Side-chain changes in a minibinder against a Bacillaceae helix-turn-helix protein

The target was a helix-turn-helix domain-containing protein from Bacillaceae, with the sequence: MNLEHIQGMISNNLKMLRQRHKLSLDDVANMSGVSKSLIRQIEKEESNPTITTLWKIANGLKIPFSSLIQYDMPDTEIVRKNNIAPLKDAHNLYRLYPSFSYEDHKPFEMYMVELDPGALMESGPHRAGTVECITVVSGNLTMKIENHRYTLQRGDSIKFSADRVHSYMNEDDEEIQLSMTIYYPS

The starting binder, 65 residues forming two helices joined by a loop, was: SEREREAQALFELAVALPELRHAIREAARTLPGTLELYRAYRDAARAVDRSRRITDRRMDAVLRR

Co-folded model of the target and the binder:
Amino acid sequence: MNLEHIQGMISNNLKMLRQRHKLSLDDVANMSGVSKSLIRQIEKEESNPTITTLWKIANGLKIPFSSLIQYDMPDTEIVRKNNIAPLKDAHNLYRLYPSFSYEDHKPFEMYMVELDPGALMESGPHRAGTVECITVVSGNLTMKIENHRYTLQRGDSIKFSADRVHSYMNEDDEEIQLSMTIYYPS
Amino acid sequence: SEREREAQALFELAVALPELRHAIREAARTLPGTLELYRAYRDAARAVDRSRRITDRRMDAVLRR
């Protein structure tokens, strides 16, 4: 088993999680049954821990094992739309600006979206329990969710279960701007 | 163990996925049509995350013995 290539991530995550819970090295050792010396070596990247050792630490801290191997997210993060290269459909009628992209440790995604006149984007179903929230910033949005159509104007919001086929349409003559958030169940 | 090998394989996939996401977002600066690439990444990442949650549950059961 080879954890060498993510050793730095494990070190940083362990240190961050311990400090966030206000725990000493002794506290983690007592809670996990892993020696204080080994925990310190892991945090300093002086030891390459086994999967079993990481499980003991996660269980002792009562956190998911996967938390030790995910990139840490800062407490506060600002994303500037002007610094985002949009993800465009083939005809450049639908532009997705990832404010917070999908990442497997986050329960949500958030985007700014631009739809030019004539834009049509169909989205396949997301997993069960997924919720999608849209607020229209400007323009007039037409949505189809299964067999139902909804129209939204500036300032309107819609929340729907996103585990079904849905589509976004600009049937008007002005650009639409909207904010989109997708929330996933744990 | 078998469980540890499963976890290692999933970890390697989970590490590679952010690099793919980054490459797709960089490609968006010059290539059209990158939205579908991003959606494919997102589907793959969701599948890996689902598998990792299953592995976490299995390992927790083993360690509690």

The site included a largely nonpolar patch around target I6, I51, W55 and I69, a surface around L87 and L96, and a more polar region around Y102, E103, D104 and E109. All structures and binding effects described here came from computation, not experiment. Each step was compared with the baseline, the best design up to that point.

Step 1 combined T34F in the binder's loop with Y41L in helix 2, and the predicted effect was strongly negative. T34 had formed a backbone hydrogen bond with target K88, while Y41 had rested against target Y102 and hydrogen-bonded to its backbone. Leucine lacks the hydroxyl for that bond, and phenylalanine may have disturbed the loop. The variant could not be placed reliably on the target, and the two changes could not be separated.

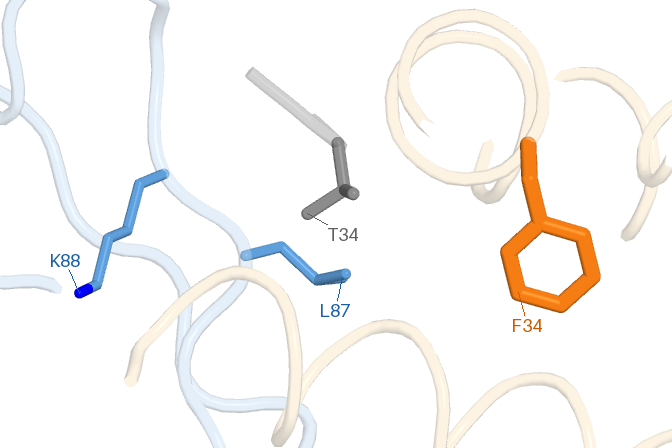
T34F near target L87 and K88, laid onto the earlier pose, with the old side chain gray, the new one orange and target residues blue. The close-ups each come from a single predicted structure, whose polar contacts are dashed; only those that persist from model to model count as bonds in the text.

Step 2 introduced A45D and R53K in helix 2, leaving predicted binding about level. A45 had touched target Y102, and R53 had sat near the like-charged target R127. The pose shifted, and neither new residue kept a steady contact. Relief of repulsion may have offset the lost packing. The baseline was retained.

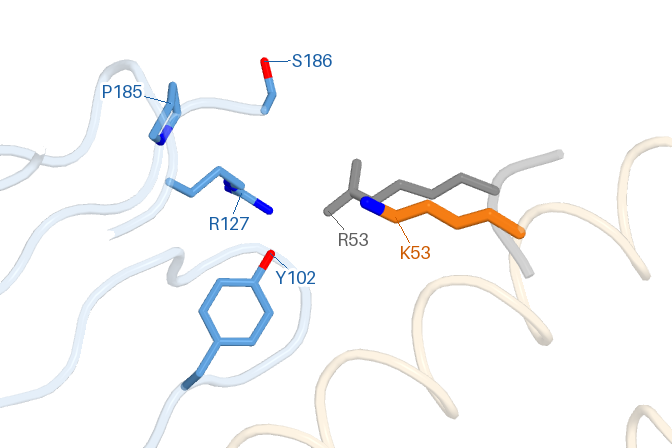
R53K with target Y102, R127, P185 and S186.

In step 3, L37E in helix 2 came out ahead in the prediction and became the baseline. Neither side chain made steady contact with the target, so the benefit was presumably indirect; glutamate generally suits an exposed helix position better than leucine. The pose shifted, bringing binder A14 against target F65 and binder E19 into a hydrogen bond with target Y71, while some other packing was lost.

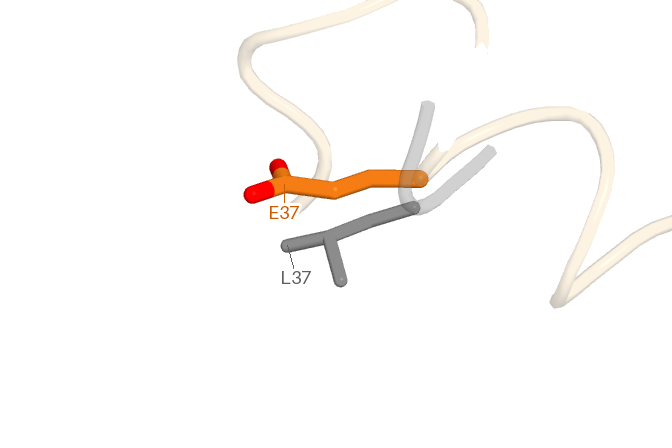
L37E, with no target residue close enough to be drawn.

Step 4, R25V in helix 1 with G33E in the loop, was predicted to diminish binding severely and was discarded. R25 had formed a salt bridge with target E103 and touched M73, and G33 had hydrogen-bonded to target K88, backbone to backbone. The variant had no dependable binding position. Valine removes the charge and favors helices poorly, while glutamate restricts a backbone that glycine leaves flexible; either could have contributed.

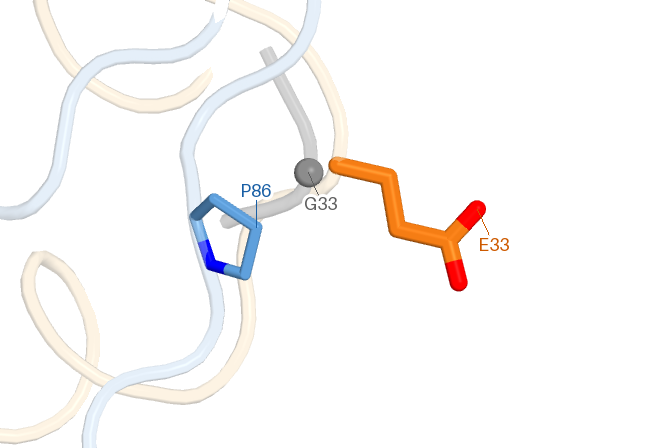
G33E beside target P86.

Step 5 paired R29L in helix 1 with P32A in the loop and fell far behind in the prediction, so it was also dropped. R29 had formed a salt bridge with target E77, whereas P32 had only grazed target P86 and L87. No trustworthy pose emerged. Loss of the charge pair, or of the proline's hold on loop shape, may have been responsible.

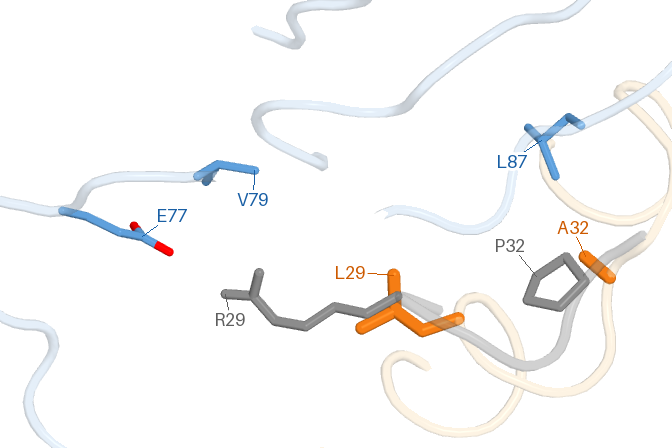
R29L and P32A with target E77, V79 and L87.

Step 6 made the single change F11Q in helix 1, with little effect on predicted binding. The phenylalanine had lain against target I51, F65 and I69, and the polar glutamine kept only I51. New contacts elsewhere, including binder L35 with target Y111, may have compensated. The aromatic ring thus appeared dispensable, although F11 stayed in the baseline.

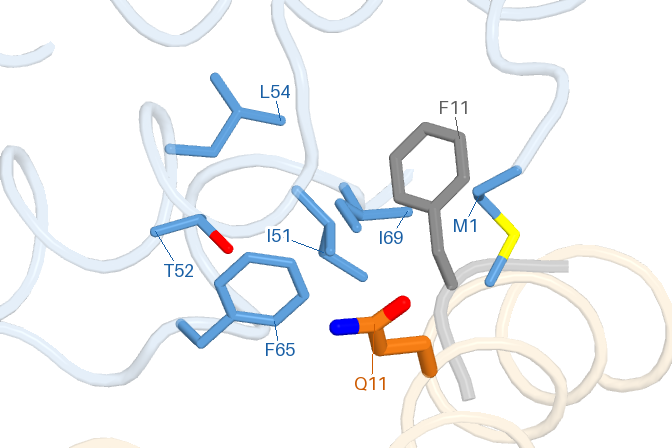
F11Q among target M1, I51, T52, L54, F65 and I69.

With D49E in helix 2, step 7 was predicted to bind more weakly and was set aside. D49 had touched target D104 despite their shared negative charge, and the longer glutamate made no steady contact. Binder E19 also lost its hold on target M1 and Y71. Moving away from a like charge should ordinarily help, so the local contacts did not readily explain the result.

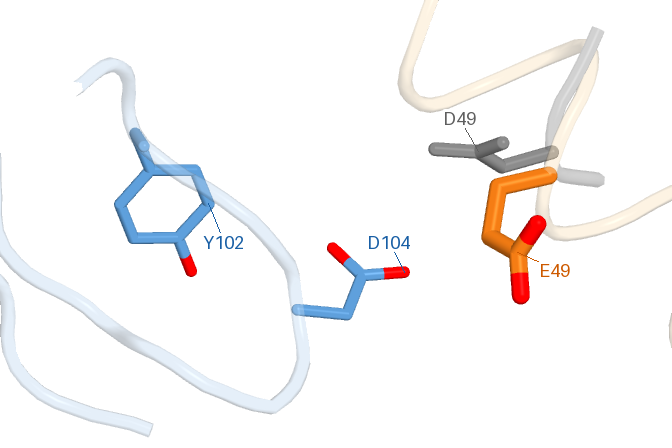
D49E near target Y102 and D104.

Step 8, M59Y in helix 2, came out behind in the prediction, and methionine was kept. Tyrosine preserved the packing against target I51 and F65 and added W55. Elsewhere, however, binder E19, R42 and R52 lost interactions with target Y71, Y102 and S66, respectively. The rigid ring may have fitted this nonpolar patch less easily than flexible methionine, disturbing the wider interface.

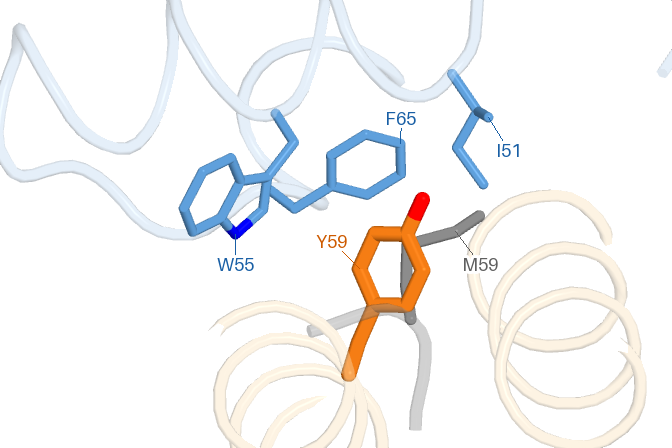
M59Y with target I51, W55 and F65.

Step 9 combined E19Y in helix 1 with R42E in helix 2; the predicted effect was negative, and neither was kept. E19 had touched target M1 and hydrogen-bonded to Y71, but tyrosine found no steady partner. R42 had packed against target Y102 and formed a salt bridge with E109, whereas glutamate only hydrogen-bonded to S101. Reversing the charge near an acidic residue was a plausible cost, though not one tested alone.

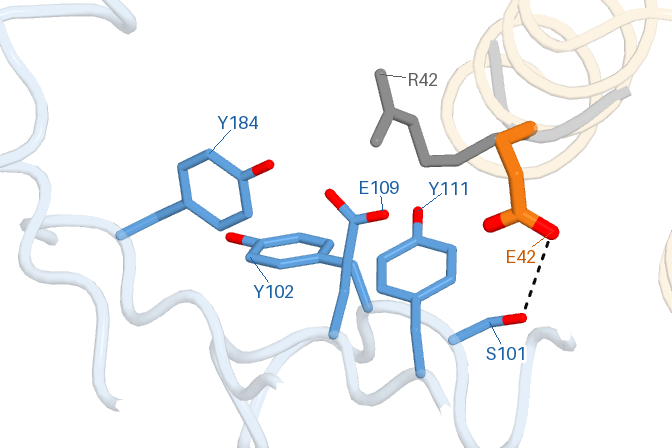
R42E with target S101, Y102, E109, Y111 and Y184.

In step 10, V15R and E19D, both in helix 1, left predicted binding essentially unchanged, and the baseline stood. V15 had nestled against target M1, I6 and I69, while the charged arginine reached only I6. The shorter D19 still touched target M1 and hydrogen-bonded to Y71. Either both changes were tolerated or their effects cancelled.

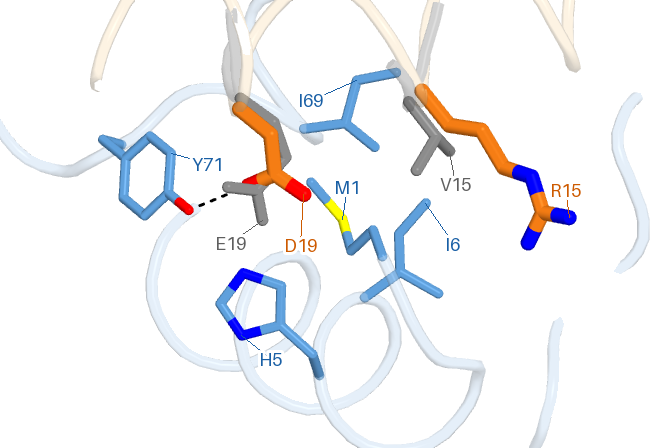
E19D and V15R with target M1, H5, I6, I69 and Y71.

Step 11 again used E19D, now with L63M in helix 2, and was predicted to boost binding. Both changes entered the baseline. D19 kept the hydrogen bond to target Y71 and added one to the backbone of M1. M63 retained leucine's packing against target W55 and also reached T52, plausibly because methionine is longer and more flexible. Each gained an interaction, so neither could take sole credit.

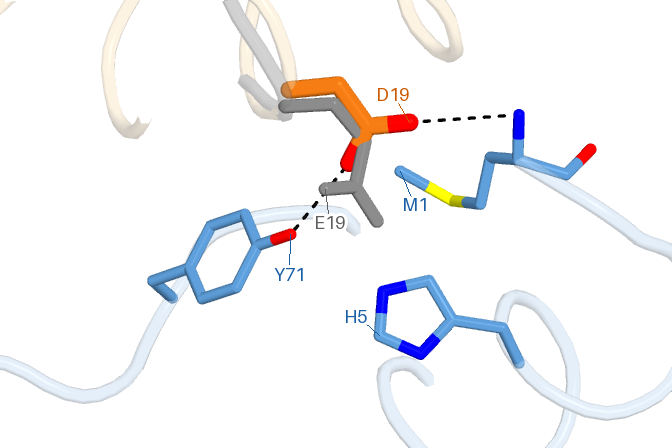
E19D with target M1, H5 and Y71.

Step 12 reversed one of these changes with D19E and added D56I in helix 2. The variant was predicted to bind far more weakly and was rejected. In a shifted pose, E19 touched only target N2. D56 had hydrogen-bonded to both the side chain and backbone of target S66 and touched P64; isoleucine merely leaned on S66. Since earlier baselines had accommodated E19, losing the D56 hydrogen bonds was the likelier main cost, although it was not isolated.

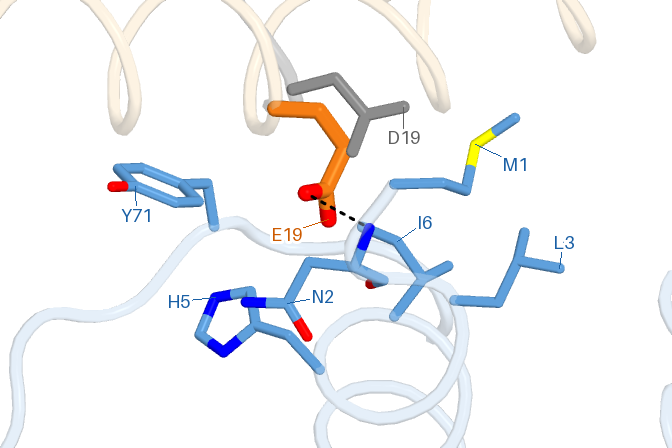
D19E with target M1, N2, L3, H5, I6 and Y71.

For step 13, D49L and D60W in helix 2, the predicted effect was sharply negative, and the baseline remained. D49 had lain beside target D104, and D60 had hydrogen-bonded to target W55. The variant found no reliable pose. Tryptophan cannot replace aspartate as a hydrogen-bond acceptor and may have crowded W55, while leucine put a nonpolar group beside a charge. Their separate effects were unknown.

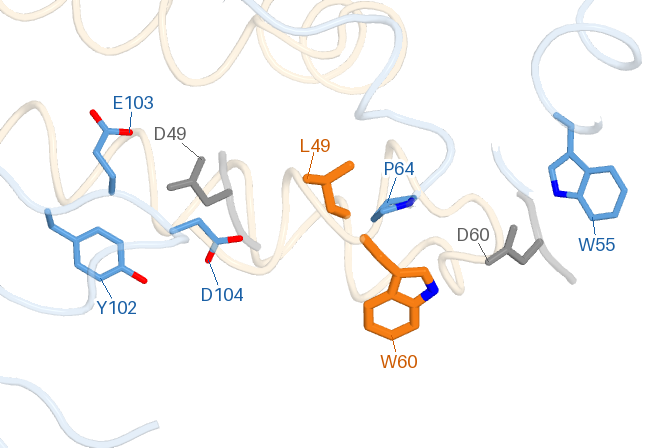
D60W and D49L laid onto the earlier pose, with target W55, P64, Y102, E103 and D104.

Step 14, R25E in helix 1 with L35V in helix 2, came out roughly even in the prediction and was not adopted. The salt bridge from R25 to target E103 gave way to a like-charge approach, and binder R21 lost its bridge to E103 too. L35 had packed against target L96, whereas valine only brushed L87 and L96. The contacts did not explain this tolerance, but it suggested that the R25 charge was not essential.

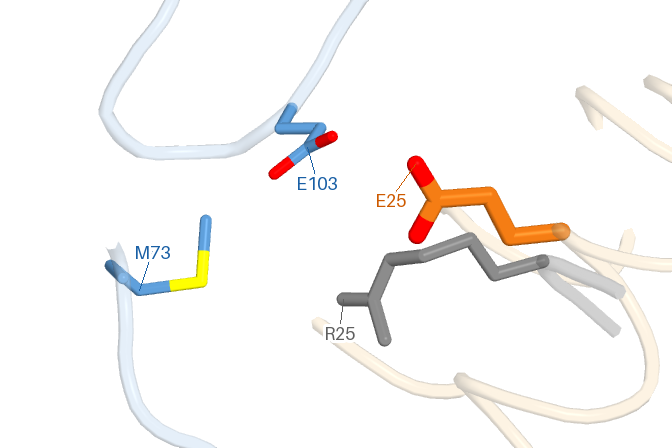
R25E with target M73 and E103.

Step 15 combined P18A in helix 1 with L35I in helix 2 and came out far ahead in the prediction, becoming the baseline. A18 kept proline's contacts with target I69 and Y71, and may have steadied the helix by restoring a backbone hydrogen-bond donor. I35 packed against target L87 as well as L96, suggesting a better fit to that nonpolar surface. The gain belonged to the pair, and came despite losses that included the D19 bond to the target M1 backbone.

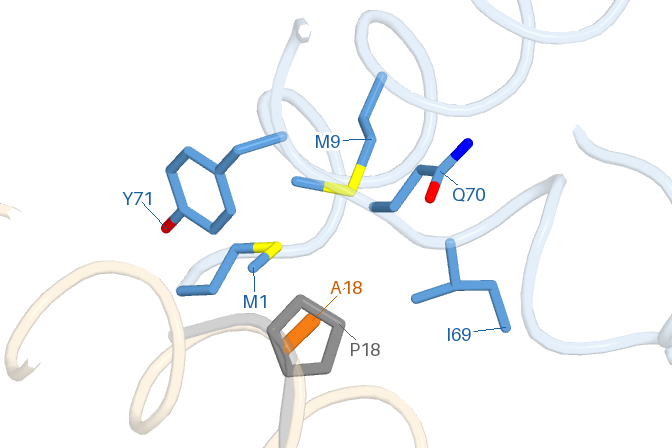
P18A with target M1, M9, I69, Q70 and Y71.

This was the best design overall. It carried P18A, E19D, L35I, L37E and L63M, and was predicted to bind far more tightly than the starting binder, with a confidently modelled interface. Its sequence was: SEREREAQALFELAVALADLRHAIREAARTLPGTIEEYRAYRDAARAVDRSRRITDRRMDAVMRR

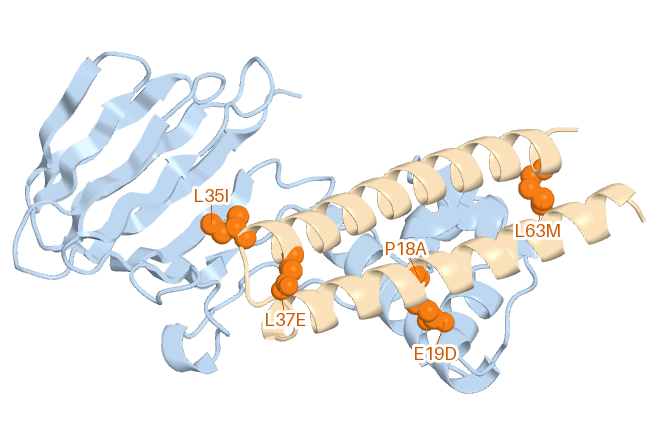
The final complex, with the target pale blue, the binder pale orange and side chains that differ from the start as orange spheres.

Taken together, the predictions favored nonpolar side chains of modest size at the packing positions: binder A18 against target I69 and Y71, I35 against L87 and L96, M59 against I51 and F65, and M63 against T52 and W55. Binder F11 and V15 covered the nonpolar patch too, but tolerated polar replacements. The favored polar contacts were binder D19 with target Y71, D56 with S66, D60 with W55, and R42 with E109. Glutamate was preferred to leucine at binder position 37, away from the target.

The predictions argued against tyrosine at binder position 59 and glutamate at 49. More tentatively, since the evidence came from paired changes, they disfavored altering loop residues 32 to 34, removing Y41 or R29, reversing the charge at 42, and placing hydrophobic residues at 49, 56 or 60.